Interviewer: A helical glutamate sits amid this site, between a nonpolar patch and a serine-rich loop. The target is a DUF3860 domain-containing protein from a Nitrosopumilales archaeon: MANDKTADIQARIETLLKGEPLKSYSKEEIIDKLSDSYPNMEVERMLGEMEVSSSMTNSQSHVDSTCRGGTVYFQWR

The binder is a nanobody, numbered sequentially rather than by an antibody scheme, and starts as: QVQLQESGGGLVQPGGSLRLSCAASGLTSQIKAMSWYRQAPGKERELVATTSVLLDYAQYADSVKGRFTISRDNAKNTVSLQMNSLKPEDTAVYYCNLGTRESGRGVDYWGQGTQVTVSS

Structure prediction before any mutation:
């Protein structure tokens, strides 16, 4: 599934989250922070792909998602 | 304990349609992903379609793009697969899969499967 652009977006999201591991970032915050580099739709698609892949059997991804009050948040764990 | 029940399989002629459903019960963790896999006799199980629960994301195997549509009802913990323009090569046992995360690790659950047979 990964190509140069896809891998770049995933790495950038992970770097953002890993840099502040005690903070939960909303989906909208992540999209905004990457908006100068990547289209909003592609960032949102990558977040969805990361949610699916992190739930595959024995995945040890550090990226965790939660939904609170209708807002989706991501955090490095 | 988590239990998954598939339904909607059966025998259909080529070009026909079927809708599979999978209902989950006993969940104690947030579902993150809902997927359909299939396995034909003598072959490895393959991903057919997957969707994120929290985000607007779906992906399909190339062999089913444009013919199959995955959908979900999060309130009912139900995932469905609409299968149109069915071909003999779609014949397989179809399994639903629900993915979660537990203690920092991906954990998934499988249904028992429903047979789909496409034959003249």
């Amino acid at each position: 599934m990964a190509n140069d652009k896809t891998a770049d977006i995933q790495a950038r999201i992970e770097t953002l989250l890993k840099g502040e591991p005690l903070k939960s970032y909303s989906k909208e915050e992540i999209i905004d922070k990457l908006s100068d580099s990547y289209p909003n739709m592609e960032v949102e698609r990558m977040l969805g792909e990361m949610e699916v892949s992190s739930s595959m059997t024995n995945s040890q991804s550090h990226v965790d998602s939660t939904c609170r009050g209708g807002t989706v948040y991501f955090q490095w764990r | 304990q988590v239990q998954l029940q598939e339904s909607g399989g059966g025998l259909v002629q080529p070009g026909g349609s079927l809708r599979l459903s999978c209902a989950a019960s006993g969940l104690t963790s947030q579902i993150k992903a809902m997927s359909w896999y299939r396995q034909a006799p003598g072959k490895e199980r393959e991903l057919v379609a997957t969707t994120s629960v929290l985000l607007d994301y779906a992906q399909y195997a190339d062999s089913v793009k444009g013919r199959f549509t995955i959908s979900r009802d999060n309130a009912k913990n139900t995932v469905s697969l609409q299968m149109n323009s069915l071909k003999p090569e779609d014949t397989a046992v179809y399994y639903c899969n629900l993915g979660t995360r537990e203690s920092g690790r991906g954990v998934d659950y499988w249904g028992q499967g429903t047979q789909v047979t496409v034959s003249s």

Designer: That glutamate is the target's Glu51, met by the binder's Lys32, Ser52 and Leu54. All structures and outcomes here come from computation, not experiment. Each round changes the parent, the best design so far.

Interviewer: Does R105Y with D108T outperform the parent?

Designer: No, they are predicted to perform alike. In CDR3, Tyr105 rests on the target's Gln60, which arginine only grazed. Thr108 keeps aspartate's hydrogen bond to target Thr57 but shifts its packing to Met56. Neither change is kept.

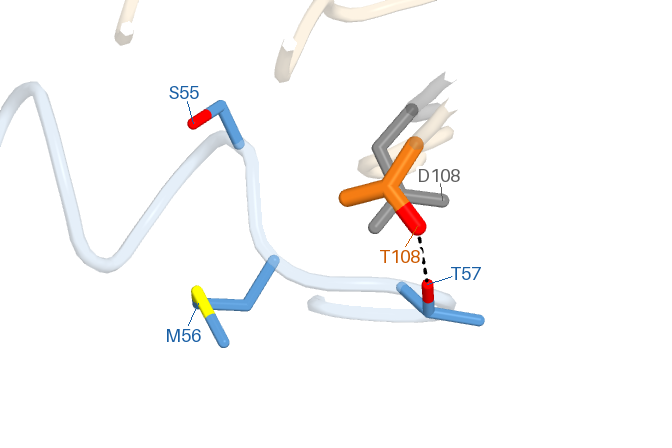
D108T beside target Met56 and Thr57, with the old side chain gray, the new orange and target residues blue. Each close-up shows one of several predicted models, with close polar atoms joined by dashes; only those that persist from model to model count as bonds in the text.

Interviewer: Rank S52R against the parent.

Designer: The parent is predicted to bind far more strongly. Ser52 in CDR2 hydrogen-bonds to target Glu51, while the variant finds no reliable placement. Arginine's charge suits glutamate, but it probably lacks room.

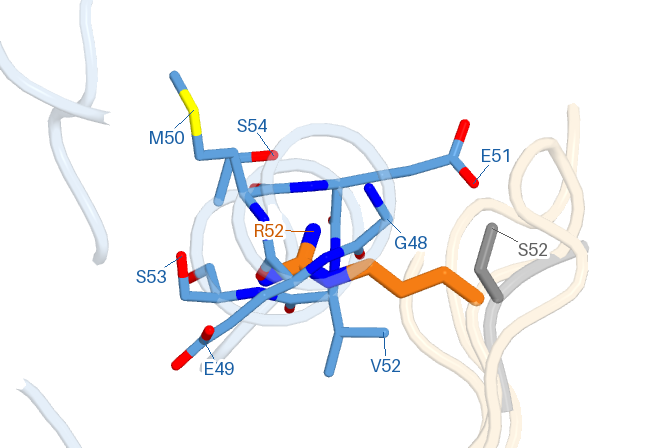
S52R overlaid on the parent's pose, near target Gly48, Glu51 and Val52.

Interviewer: Does K32R with L55A help or hurt?

Designer: It hurts badly, leaving no dependable predicted complex. Lys32 in CDR1 hydrogen-bonds to target Ser65, and Leu55 in CDR2 covers target Leu47, Gly48, Val72 and Phe74. Either the bulkier charged group or the lost nonpolar cover could be responsible.

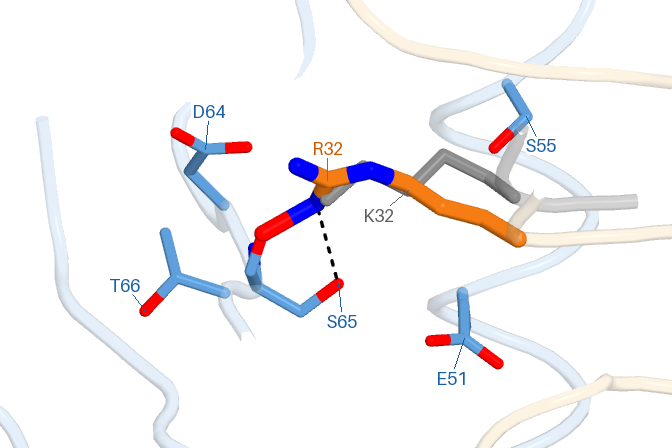
K32R near target Glu51, Asp64 and Ser65.

Interviewer: Would L55I with A58I be a stronger or weaker candidate?

Designer: Stronger, the predictions suggest, and both carry forward. Ile55 stays on the nonpolar patch, trading target Val72 for Lys27 and Glu44. Ala58 brushed target Arg45, whereas Ile58 touches nothing consistently, and binder Ser52 loses its hydrogen bond. Neither change can be credited alone.

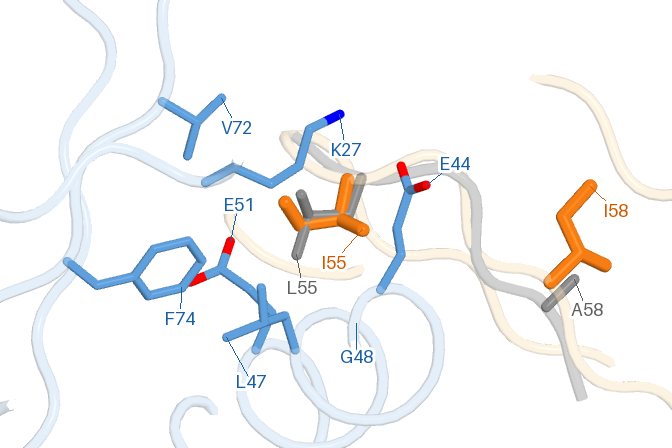
L55I and A58I, with target Lys27, Glu44, Leu47 and Phe74.

Interviewer: Does G104P with G106K hurt binding?

Designer: Yes, severely, as modelled, and the docking becomes uncertain. These CDR3 glycines lie lightly against the target, Gly104 by Ser61 and Gly106 along Ser54 to Ser59. Proline's rigidity or lysine's bulk may disrupt that approach.

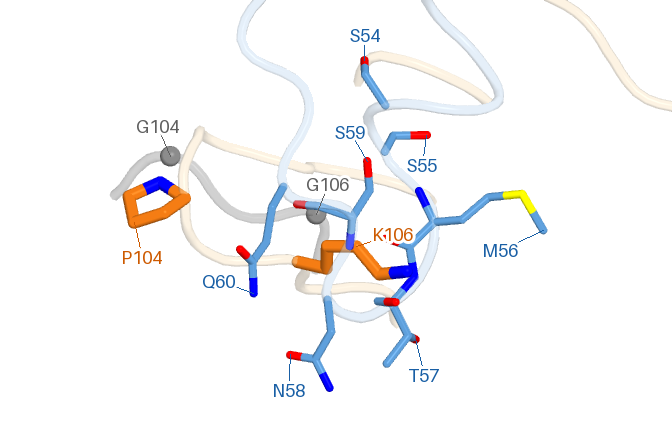
G106K and G104P overlaid on the parent's pose, along target Ser54 to Gln60.

Interviewer: Is G106Y alone a stronger or weaker binder?

Designer: Much weaker in the prediction, again without a credible complex. Replacing Gly106 is enough, suggesting that a ring cannot fit where the binder's backbone skims the target's loop.

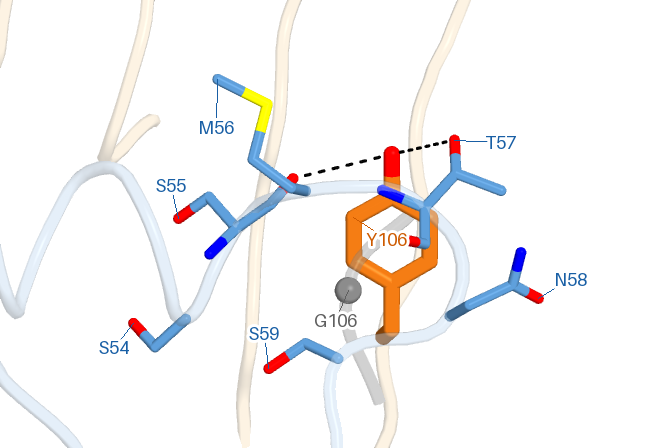
G106Y beside target Ser54 to Ser59.

Interviewer: Does G104V outperform the parent?

Designer: No, the computed performance is similar, so the parent stays. Val104 reaches target Arg77, and binder Lys32 trades its bond to the Ser65 side chain for a salt bridge with target Asp64. This glycine seems replaceable.

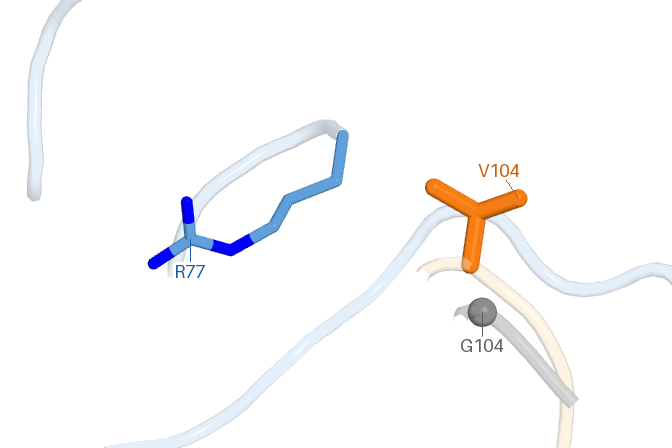
G104V with target Arg77.

Interviewer: Which binds more strongly, D108E or the parent?

Designer: The variant is predicted stronger and becomes the parent. Glu108 preserves aspartate's contacts with target Thr57, adding a hydrogen bond to its backbone and contact with Met56. The extra methylene plausibly supplies the reach. Target Asp64 also switches salt-bridge partners, from binder Arg101 to Lys32.

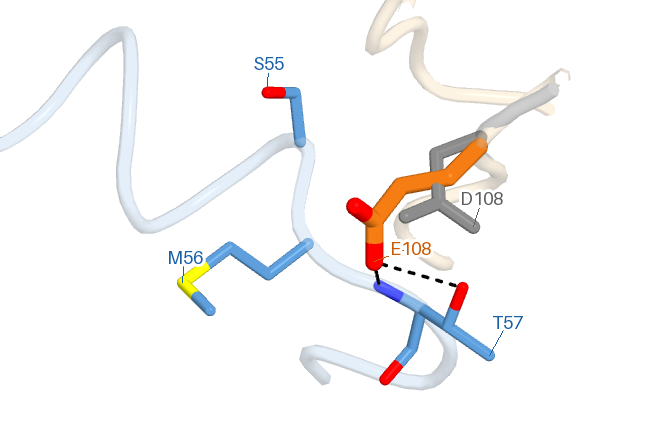
D108E with target Ser55, Met56 and Thr57.

Interviewer: Does A33N with G106S help or hurt?

Designer: It is predicted to hurt greatly, with no settled binding position. Ala33 in CDR1 sits against target Val52, and Gly106 now bonds backbone to backbone with target Asn58 and Ser59. Either spot may be too tight for a larger, polar residue.

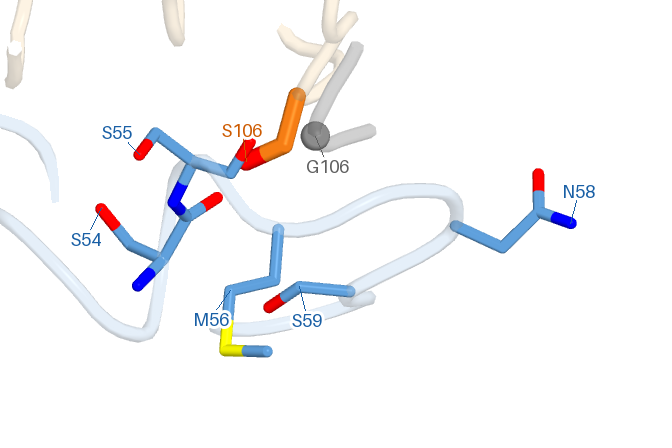
G106S overlaid on the parent's pose, near target Asn58 and Ser59.

Interviewer: Would Q30P with I55L make a stronger or weaker candidate?

Designer: Neither; it models as equivalent and is dropped. Position 30 stays off the target. Leu55 retains target Leu47, Gly48 and Phe74 but loses Lys27, Val72 and a backbone bond to Glu51, while binder Asp56 nears the like-charged target Glu44. Either isomer appears workable, cautioning against crediting isoleucine for the earlier gain.

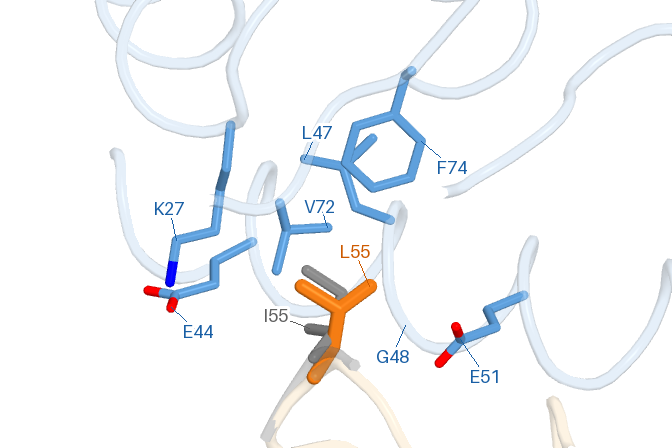
I55L among target Lys27, Leu47, Val72 and Phe74.

Interviewer: Does Y57K with G99S hurt binding?

Designer: Yes, heavily, in the prediction, and no trustworthy arrangement emerges. Tyr57 in CDR2 lies across target Arg45, Gly48, Glu49 and Val52, a broad contact lysine probably cannot reproduce. But Gly99 in CDR3 grazes target Ser55, so crowding there could contribute.

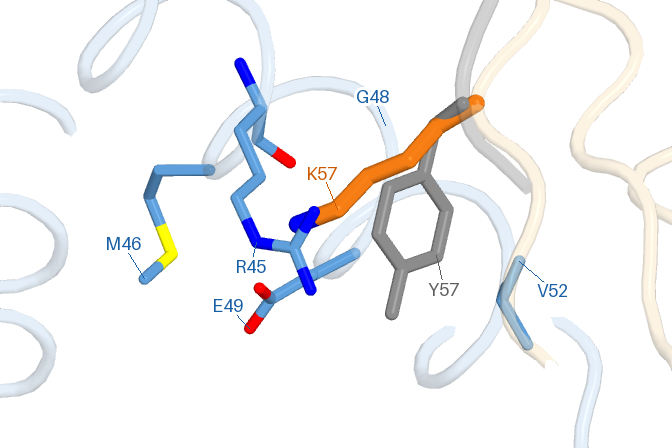
Y57K overlaid on the parent's pose, near target Arg45, Glu49 and Val52.

Interviewer: Is S29F stronger or weaker?

Designer: It is predicted to be on par, and is not kept. Neither serine nor phenylalanine at this CDR1 position holds any contact with the target.

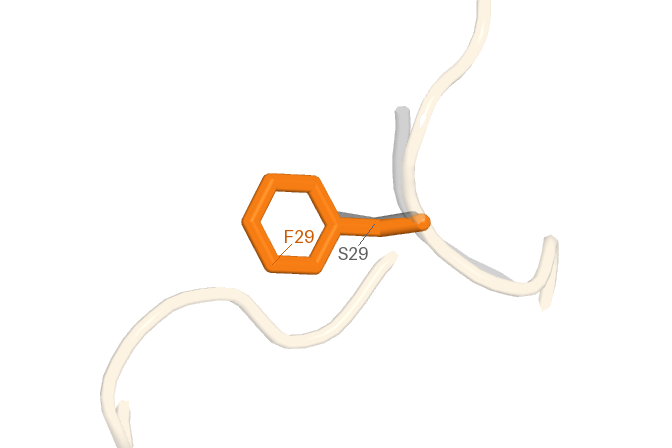
S29F, with no target residue close enough to draw.

Interviewer: Does K32D with T100G outperform the parent?

Designer: No, it is predicted to fall far short, with no convincing fit. Lys32 bonds to target Ser65 and pairs with Asp64, so aspartate near Asp64 and Glu51 would likely be repelled. Thr100 only brushes target Ser54 and Ser55, though glycine could loosen CDR3.

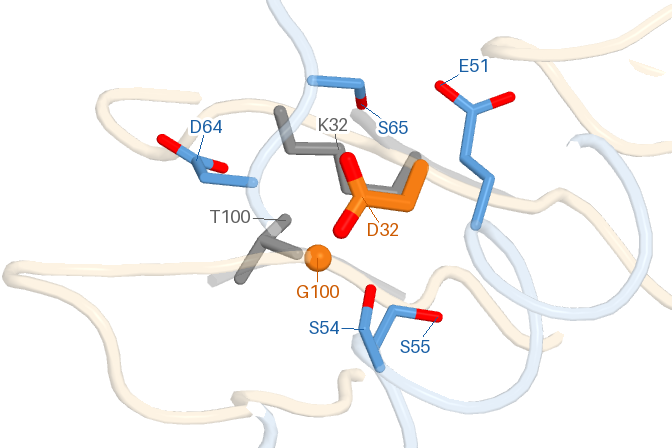
K32D and T100G overlaid on the parent's pose, near target Glu51, Asp64 and Ser65.

Interviewer: Rank R105K with G106T against the parent.

Designer: The parent is predicted stronger. Lys105 loses arginine's faint contacts. Thr106 is accommodated, bonding to the target's Ser54 backbone and touching Ser55 and Met56, but glycine's backbone bonds to Asn58 and Ser59 disappear. Binder Arg101 also approaches the like-charged target Arg77. The new contacts apparently fail to compensate.

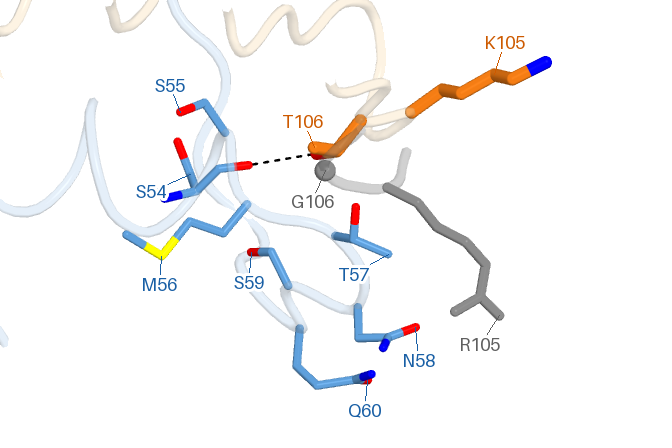
G106T and R105K along target Ser54 to Gln60.

Interviewer: Does L54V help or hurt?

Designer: It hurts predicted binding. Leu54 in CDR2 spans target Glu51, Ser65, Thr66, Cys67 and Val72. Valine keeps only Glu51 and Val72 and loses the backbone bond to Glu51, so it seems too short to bridge helix and strand.

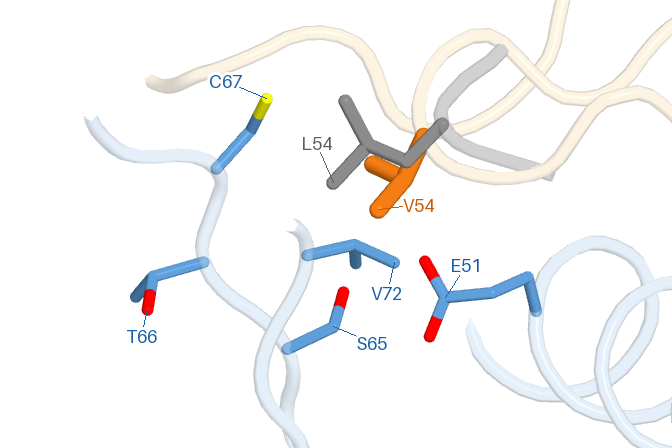
L54V with target Glu51, Ser65, Cys67 and Val72.

Interviewer: Would R105G be a stronger or weaker candidate?

Designer: Neither, by prediction, so the parent stands. Arginine's slight contact with the target's loop goes, as do binder Gly106's backbone bonds. Binder Arg101 regains its salt bridge to target Asp64 and Glu108 gains a backbone bond to Thr57, perhaps offsetting that.

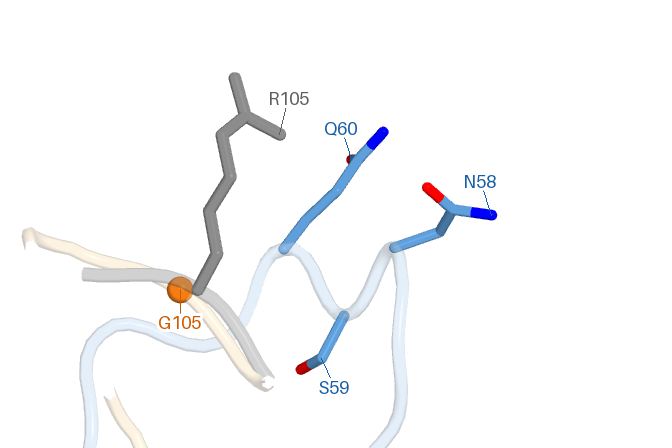
R105G near target Asn58, Ser59 and Gln60.

Interviewer: Does S52T hurt binding?

Designer: No, it is predicted to help, and it is kept. Serine touched target Gly48 and Glu51, threonine touches only Glu51, and binder Lys32 loses its salt bridge. The contacts do not explain the gain.

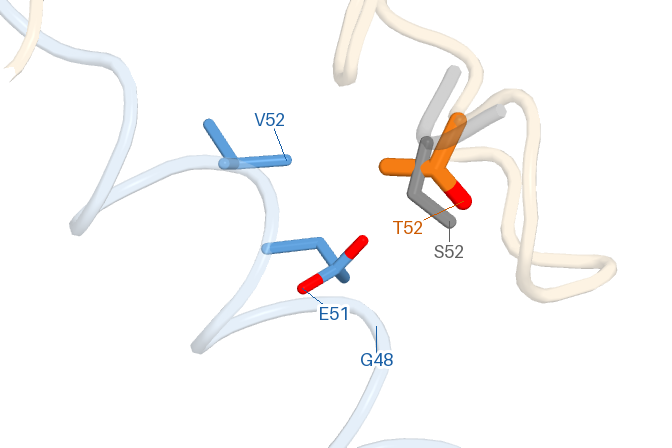
S52T beside target Gly48, Glu51 and Val52.

Interviewer: Which design is best overall?

Designer: The one carrying S52T, L55I, A58I and D108E, predicted to bind far better than the start, with a confidently modelled interface: QVQLQESGGGLVQPGGSLRLSCAASGLTSQIKAMSWYRQAPGKERELVATTTVLIDYIQYADSVKGRFTISRDNAKNTVSLQMNSLKPEDTAVYYCNLGTRESGRGVEYWGQGTQVTVSS

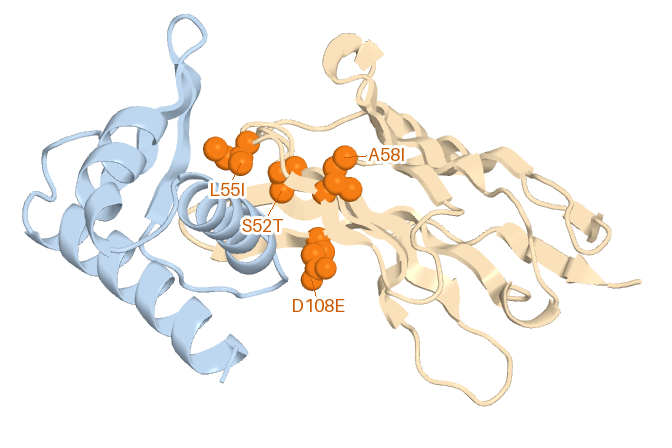
The final complex, target pale blue and binder pale orange, with changed side chains as orange spheres.

Interviewer: What does this target want from a binder?

Designer: The predictions favor close-fitting CDR2 side chains: compact threonine at 52 against target Glu51, leucine at 54 reaching the strand, isoleucine or leucine at 55 over Phe74, and Tyr57 across the helix. The binder's Lys32 bonds to target Ser65, and Ala33 meets Val52. In CDR3, Arg101 bonds to the target's backbone at Ser54 and Ser61, glycine at 106 allows backbone pairing with the loop, and glutamate at 108 engages Met56 and Thr57.

They disfavor arginine at 52, valine at 54 and any side chain tried at 106. Paired changes also warn, less certainly, against replacing Lys32, Ala33 or Tyr57, or shrinking position 55. The substitutions tried at 29, 30, 104 and 105 offer no predicted gain.